# A nanobody against a DUF2442 domain

The nanobody covers a mixed surface on a DUF2442 domain-containing protein from Spirochaetia. A stretch of β-strand forms the middle of the site, with a short helix and loop on one side and the protein's partly acidic C-terminal tail on the other.

Target sequence: MIQVIQVLPQDNYDVVIYFNNGVIKKYNVGHLVGKGVFKVLEDKKFYRENCTVLNHTLAWTLDGSYDPEHCIDLDPLVLYQEGVVIQDPLEVRA

Starting nanobody: QVQLVESGGGLVQPGRSLRLSCAASGYDISRYIMAWYRQAPGKQRELVASIINFGRTNYADSVKGRFTISRDNGKNTVYLQMNSLKPEDTAVYYCNVVTFDYWGQGTQVTVSS

The predicted pose of the binder on its target:
């Protein structure tokens, strides 16, 4: 079962996503911003600071409670299928 | 409100060890990528080590094999064990929650005879 274990939002609405199988992908959520429940992501501070893992996937806590029933979350299979494989951006190379 | 407090720095001789601590409050560090950076005088701040959920770690080449990042989620604290210290490790060391760009005040490490 594919699950997200860590996320790292970046300034351009790219989100770095660490999956439980060790794969790291980048997925841009910019196409969602401003639409329906994703309207709150227009606030860059909210986008960056409320981004977390809930329900084993990329999510945003709506009220800072981290309650899995009070969040916006994405389908982890869509993230896995549509994300682009990348190297860990925190990997430091010589 | 988020606070990060680094401690454990000091003046030590080359070859000795130090253990830095970063105590966090206001946030549960288990949800976030935690990192140690350092900044020597006149240099840019550089990433030293990072740790994500389930213990995946990354290190700068200059510290691999000498430094170990770890965390204790029960104490909401991140550590940097620094062994075999060299003069070039002299810097202010900062703890950081990568997602938020929140920084502690830093702790000075000086490695000198």
């Amino acid at each position: 079962m594919i699950q997200v274990i860590q996320v790292l939002p970046q300034d351009n609405y790219d989100v770095v996503i660490y999956f439980n199988n060790g794969v790291i992908k980048k997925y841009n959520v910019g196409h969602l911003v401003g639409k329906g429940v994703f309207k709150v992501l227009e606030d860059k501070k909210f986008y960056r600071e409320n981004c977390t893992v809930l329900n084993h996937t990329l999510a945003w806590t709506l009220d800072g409670s981290y309650d899995p029933e009070h969040c916006i979350d994405l389908d982890p299979l869509v993230l896995y299928q549509e994300g682009v494989v990348i190297q860990d951006p925190l990997e430091v190379r010589a | 409100q988020v606070q990060l407090v680094e401690s454990g720095g000091g003046l030590v001789q080359p070859g000795r060890s130090l253990r830095l601590s970063c105590a966090a409050s206001g946030y549960d560090i288990s949800r976030y990528i935690m990192a140690w950076y350092r900044q020597a005088p006149g240099k840019q701040r550089e990433l030293v080590a990072s740790i994500i959920n389930f213990g995946r770690t990354n290190y700068a080449d200059s510290v691999k094999g000498r430094f170990t990042i770890s965390r204790d989620n029960g104490k909401n604290t991140v550590y940097l064990q620094m062994n075999s210290l060299k003069p070039e490790d002299t810097a202010v060391y900062y703890c950081n929650v990568v997602t938020f760009d929140y920084w502690g005040q830093g702790t000075q490490v000086t490695v000198s005879s």

Numbering runs sequentially along each chain and follows no antibody scheme. All structures and effects described here come from computer prediction, and none has been measured.

At the start, the binder's CDR1 lies against target Gln6, Leu8, Tyr18 and Tyr66. CDR2 reaches from target Ile5 to Asp88 and Glu91, CDR3 meets Pro9, Arg48 and Glu49, and framework residues rest against the tail. Each mutant is made from the best design so far and compared with it.

## The center of the site

With S50W, predicted affinity falls sharply. The binder's Ser50, in CDR2, sits against target Leu90, and the tryptophan mutant cannot be placed reliably on the target. A large indole ring probably does not fit the space that serine occupies.

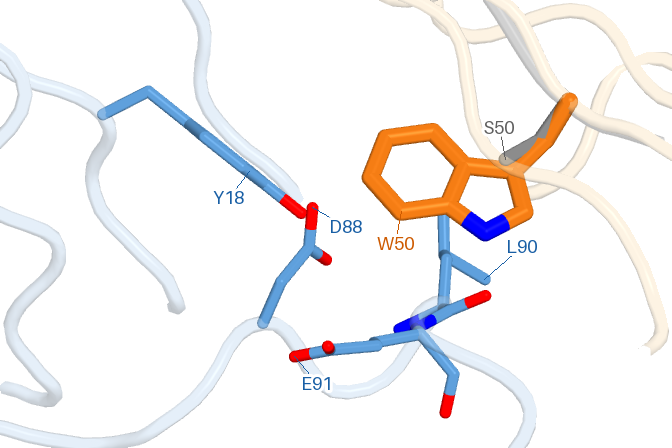
S50W overlaid on the earlier pose near target Tyr18, Asp88, Leu90 and Glu91, with the old side chain gray, the new one orange and target residues blue. Each close-up shows one of several predicted models, with close polar atoms joined by dashes; the text goes by what most predictions agree on, which may be fewer bonds.

I33F is expected to reduce affinity greatly. Ile33 in CDR1 nestles among target Gln6, Leu8, Tyr18 and Leu90, whereas phenylalanine leaves the binding geometry uncertain. Both residues are hydrophobic, so the likely problem is the size and flat shape of the ring.

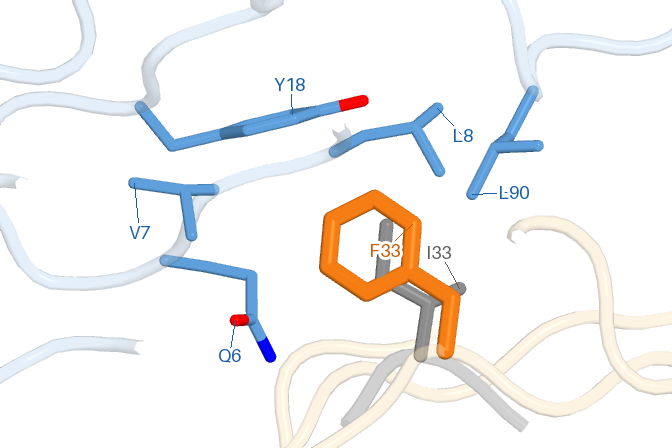
I33F beside target Gln6, Leu8, Tyr18 and Leu90.

M34I leaves predicted affinity essentially unchanged, and the binder keeps Met34. Neither side chain makes a lasting contact with the target. Although this CDR1 position adjoins Ile33, neighbors along a strand usually point in opposite directions.

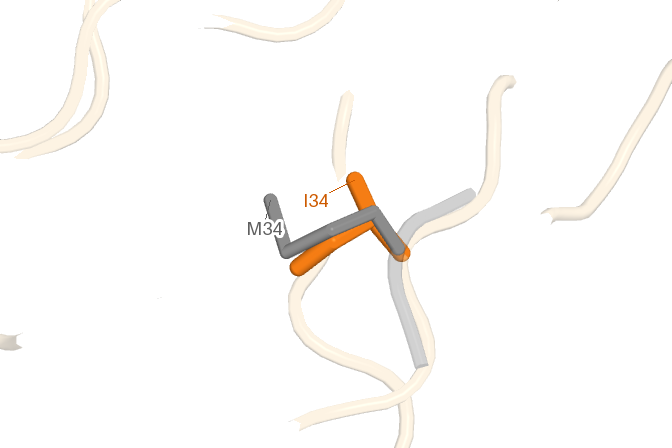
M34I, with no target residue near enough to draw.

## CDR2, CDR1 and the approach to the acidic tail

The combination of D28P, N53S and N58K lowers predicted affinity steeply. Before the change, Asp28 in CDR1 has no regular partner on the target. In CDR2, Asn53 hydrogen-bonds to target Ile5 and Gln6, while Asn58 hydrogen-bonds to Asp88 and touches Leu90 and Glu91. The mutant has no dependable bound arrangement, and this result alone cannot show which substitution is responsible.

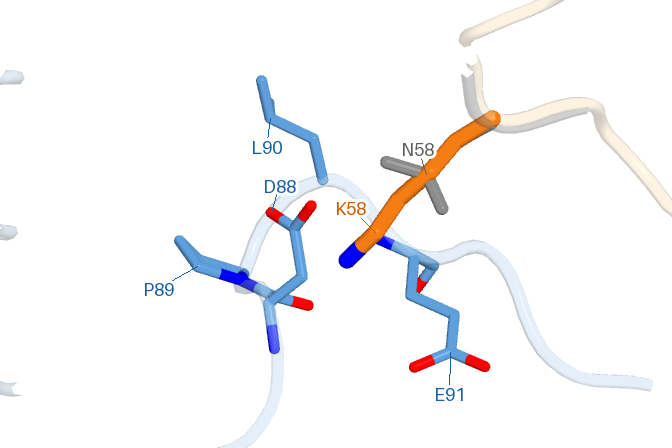
N58K overlaid on the earlier pose near target Asp88, Pro89, Leu90 and Glu91.

S50R brings a large drop in predicted affinity. The binder's contact from Ser50 to target Leu90 gives way to a complex that cannot be modelled with confidence. Arginine and tryptophan differ in chemistry but are both much larger than serine, which suggests that space is the limit here.

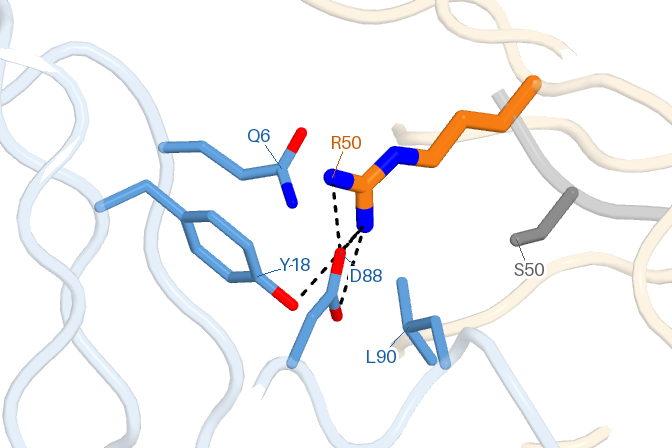
S50R among target Gln6, Tyr18, Asp88 and Leu90.

Predicted affinity falls with Y32T. Tyr32 in CDR1 hydrogen-bonds to target Tyr66, while threonine only grazes Gln6. The backbone hydrogen bond from binder Thr99 to target Arg48 also disappears. Threonine retains a hydroxyl group but appears too short to deliver it to the same place.

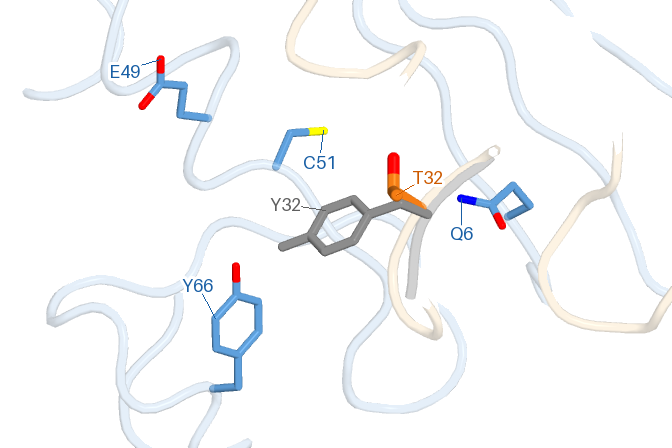
Y32T near target Gln6, Glu49, Cys51 and Tyr66.

I33L is expected to reduce affinity severely. Where the binder's isoleucine fits against target Gln6, Leu8, Tyr18 and Leu90, leucine yields no trustworthy complex. The two are isomers that branch at different carbons. Together with the phenylalanine result, this points to a patch that selects for shape as well as hydrophobicity.

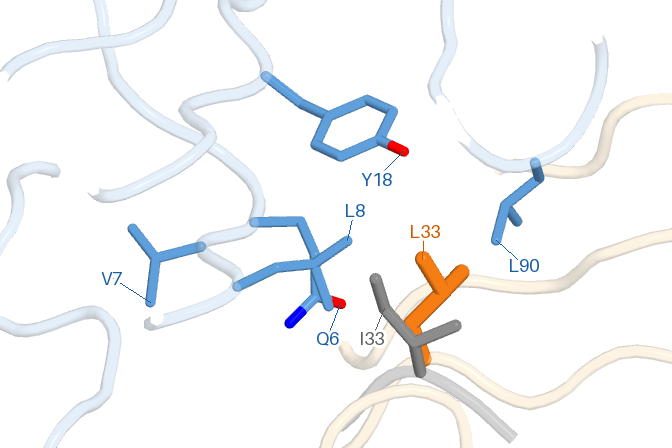
I33L beside target Gln6, Leu8, Tyr18 and Leu90.

With I52F, predicted affinity drops a long way. Ile52 in CDR2 leans on target Gln6 and Tyr18, and the phenylalanine mutant finds no well-defined position on the target. Its ring may crowd the strand face and hold the rest of the loop away.

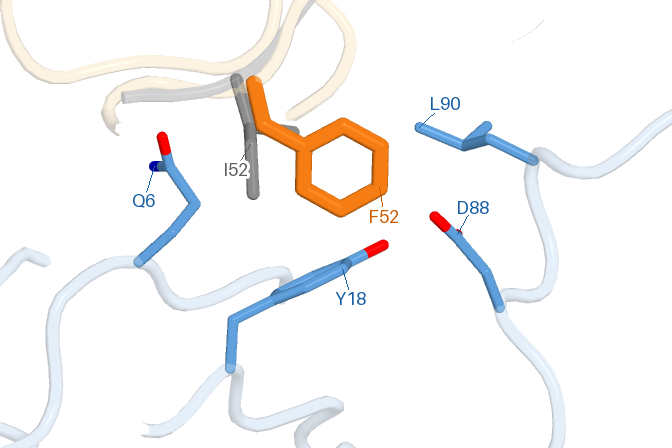
I52F overlaid on the earlier pose near target Gln6, Tyr18, Asp88 and Leu90.

N58K on its own is expected to enhance affinity, and this mutant becomes the best design so far. The binder's Asn58 offers target Asp88 a neutral hydrogen bond, whereas lysine forms salt bridges with both Asp88 and Glu91. A long, positively charged side chain is a natural match for this acidic pair.

Nearby, binder Arg56 gives up its salt bridge to Asp88 and turns toward target Ile5 and the backbone of Asn20, while binder Arg31 gains a hydrogen bond to Thr52. The earlier loss with the triple mutant therefore seems to involve D28P, N53S or both.

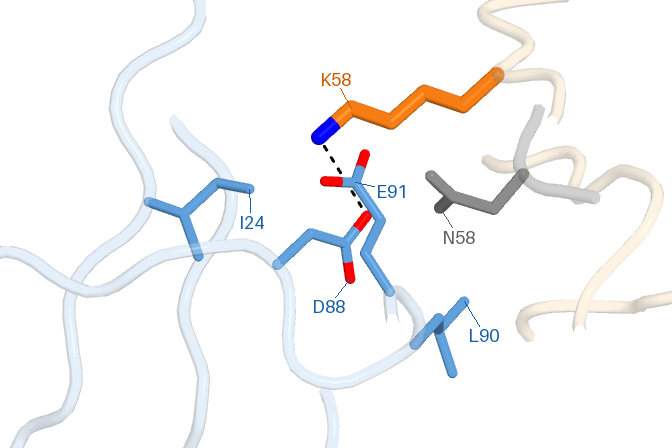
N58K near target Ile24, Asp88, Leu90 and Glu91.

## The strand edge and the loops around it

F54I causes a steep fall in predicted affinity. Both phenylalanine and isoleucine at this CDR2 position touch target Ile5, but the surroundings change. Binder Asn53 gains contact with Gln6, while Ile52 loses Tyr18, Arg56 loses Ile5 and Arg31 loses its bond to Thr52. In this setting, the smaller side chain seems to seat the loop less well.

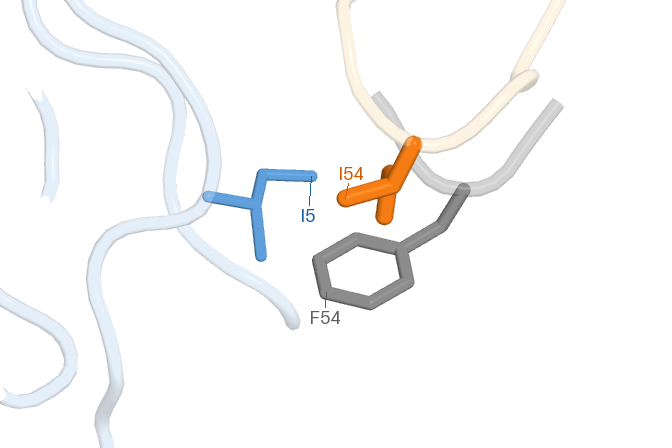
F54I next to target Ile5.

Together, I33V, F54R and F100Y are expected to reduce affinity greatly. They alter the binder residues that meet target Gln6, Leu8 and Tyr18 (Ile33), Ile5 (Phe54), and Arg48 and Glu49 (Phe100, in CDR3). No reliable complex emerges. A shorter side chain in the central patch or a charge beside Ile5 could each be costly, but the effects cannot be separated.

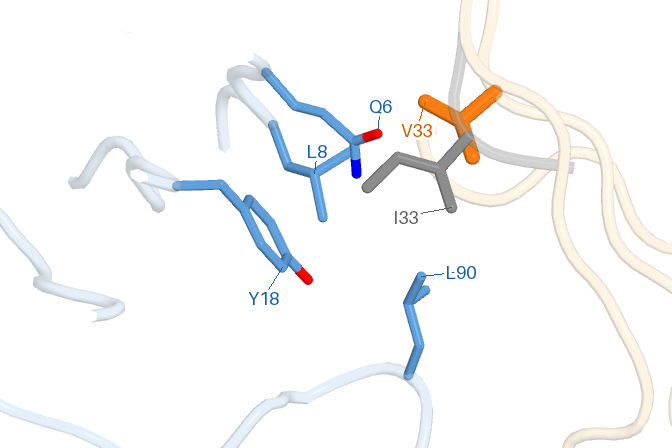
I33V beside target Gln6, Leu8, Tyr18 and Leu90.

Predicted affinity rises when S30K, I52G and F54I are combined, and all three are carried forward. Binder position 30 has no stable target contact as either serine or lysine. Gly52 only brushes target Gln6, where isoleucine rested on Gln6 and Tyr18, and Ile54 now reaches Val53 as well as Ile5.

The whole binder shifts on the target. Its Tyr27 and Tyr32 come against Glu49, and Tyr32 hydrogen-bonds to that residue's backbone. Meanwhile, Arg31 loses its bonds to Gln6 and Thr52, and Ile33 leaves Tyr18. Since F54I alone is unfavorable, its effect evidently depends on context. Removing the side chain at position 52 may let the loop settle differently, although no mutant isolates that change.

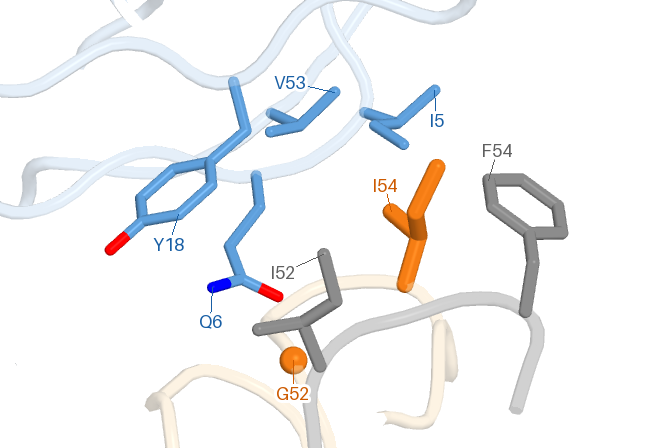
I52G and F54I near target Ile5, Gln6, Tyr18 and Val53.

I29V is expected to enhance affinity, and Val29 joins the best design so far. Neither isoleucine nor valine at this CDR1 position engages the target consistently, and the only change in contacts is that binder Tyr27 leaves target Glu49. The contacts do not explain the gain.

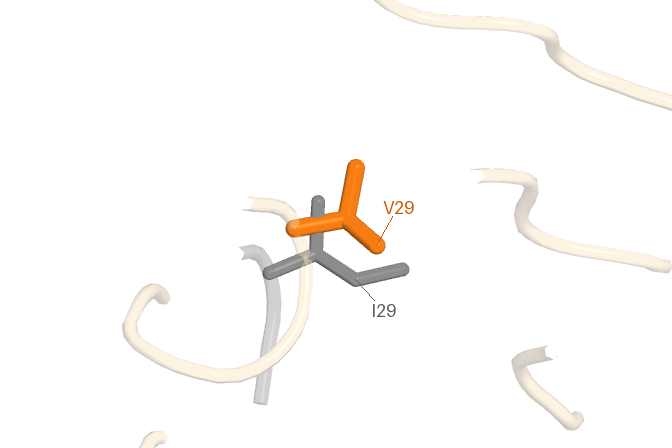
I29V, with no target residue close enough to show.

N53L sends predicted affinity far down. In the shifted arrangement, the binder's Asn53 hydrogen-bonds to the backbone of target Val7. Leucine lies against Thr52 instead, and binder Ile54 loses its contact with Val53. Leucine resembles asparagine in size but has no polar group on its side chain, so it probably leaves the strand backbone without a partner.

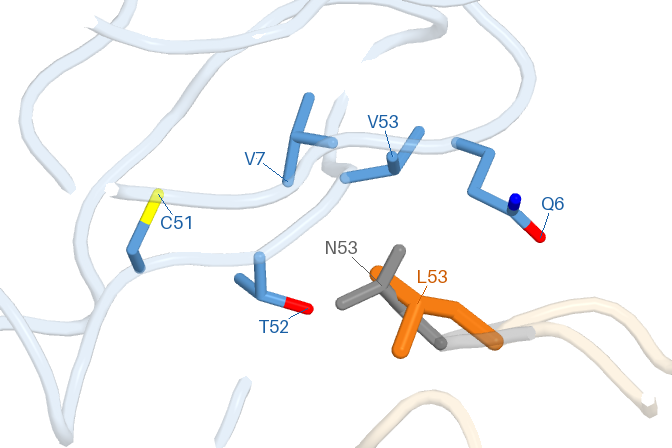
N53L near target Gln6, Val7, Cys51, Thr52 and Val53.

## The helix contact and the strand face

With F100W, predicted affinity falls. Phe100 in CDR3 lies against both Arg48 and Glu49 of the target's short helix, but tryptophan keeps only Glu49. The larger ring apparently cannot lie across the pair in the same way.

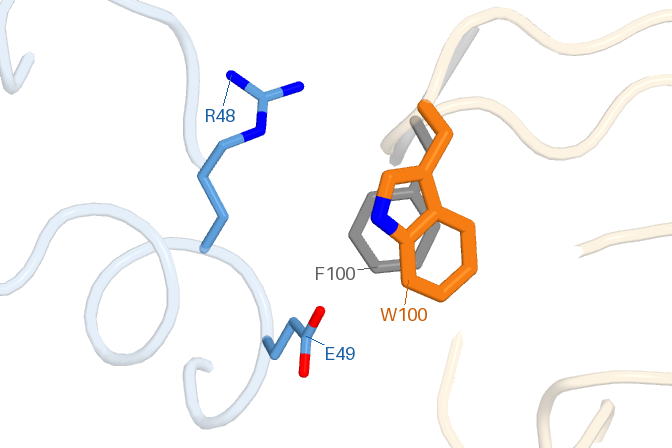
F100W beside target Arg48 and Glu49.

K30S, I54Y and F100G in combination are expected to reduce affinity sharply. Binder Lys30 has no persistent target contact, but Ile54 touches Ile5 and Val53, and Phe100 covers Arg48 and Glu49. The mutant cannot be positioned with any certainty. Added bulk at position 54 and the missing ring at position 100 are both plausible causes, and neither is tested alone.

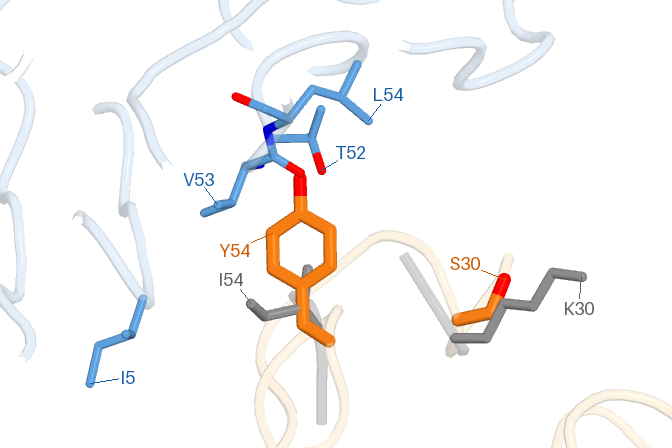
I54Y and K30S overlaid on the earlier pose, with target Ile5, Thr52, Val53 and Leu54.

G52L produces a large fall in predicted affinity. The binder's Gly52 makes only slight contact with target Gln6, and leucine there leaves no credible bound arrangement. Isoleucine fits this position in the original geometry, but the shifted loop may have little room for a side chain.

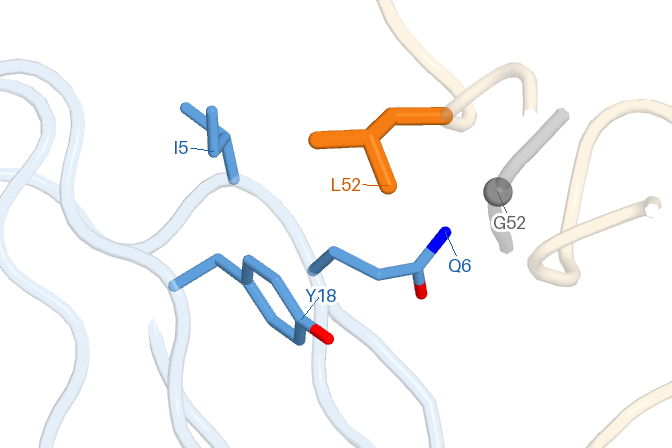
G52L near target Ile5, Gln6 and Tyr18.

## What this target wants from a binder

The best design overall carries I29V, S30K, I52G, F54I and N58K. Its interface is modelled with confidence, and its predicted affinity is far above that of the starting nanobody.

Final nanobody: QVQLVESGGGLVQPGRSLRLSCAASGYDVKRYIMAWYRQAPGKQRELVASIGNIGRTKYADSVKGRFTISRDNGKNTVYLQMNSLKPEDTAVYYCNVVTFDYWGQGTQVTVSS

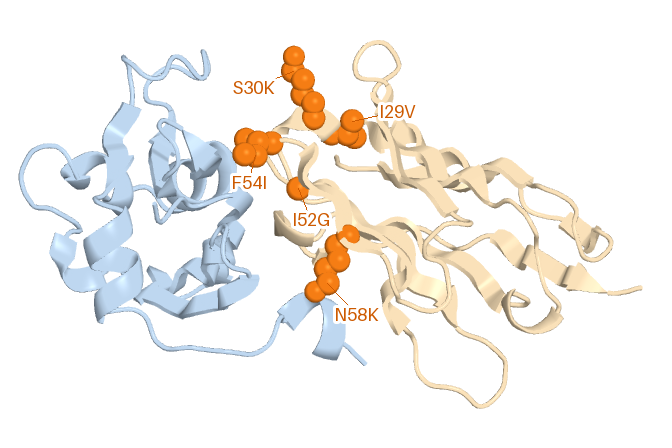
The final complex, with the target pale blue, the binder pale orange and side chains that differ from the start as orange spheres.

At the center, the predictions favor isoleucine at binder position 33, against target Gln6 and Leu8, and a small serine at position 50. Along the strand edge, they favor a polar Asn53 that can bond to the target backbone. Ile54 suits target Ile5 and Val53, but is favored only in the company of Gly52 and Lys30. Val29 helps for reasons that remain unclear.

On the flanks, the predictions favor lysine at position 58 for the target's acidic Asp88 and Glu91, and the aromatic Tyr32 and Phe100 for the helix at Arg48 and Glu49. Binder Tyr37 and Asp101 also meet target Arg93 in the final model, though neither is varied.

The changes to avoid, on these predictions, are large side chains at position 50, leucine or phenylalanine at 33 or 52, a nonpolar replacement for Asn53, a shortened side chain at 32 and a larger ring at 100. Even a swap between similar hydrophobic residues can disrupt the modelled fit, so each substitution needs to be judged together with its neighbors.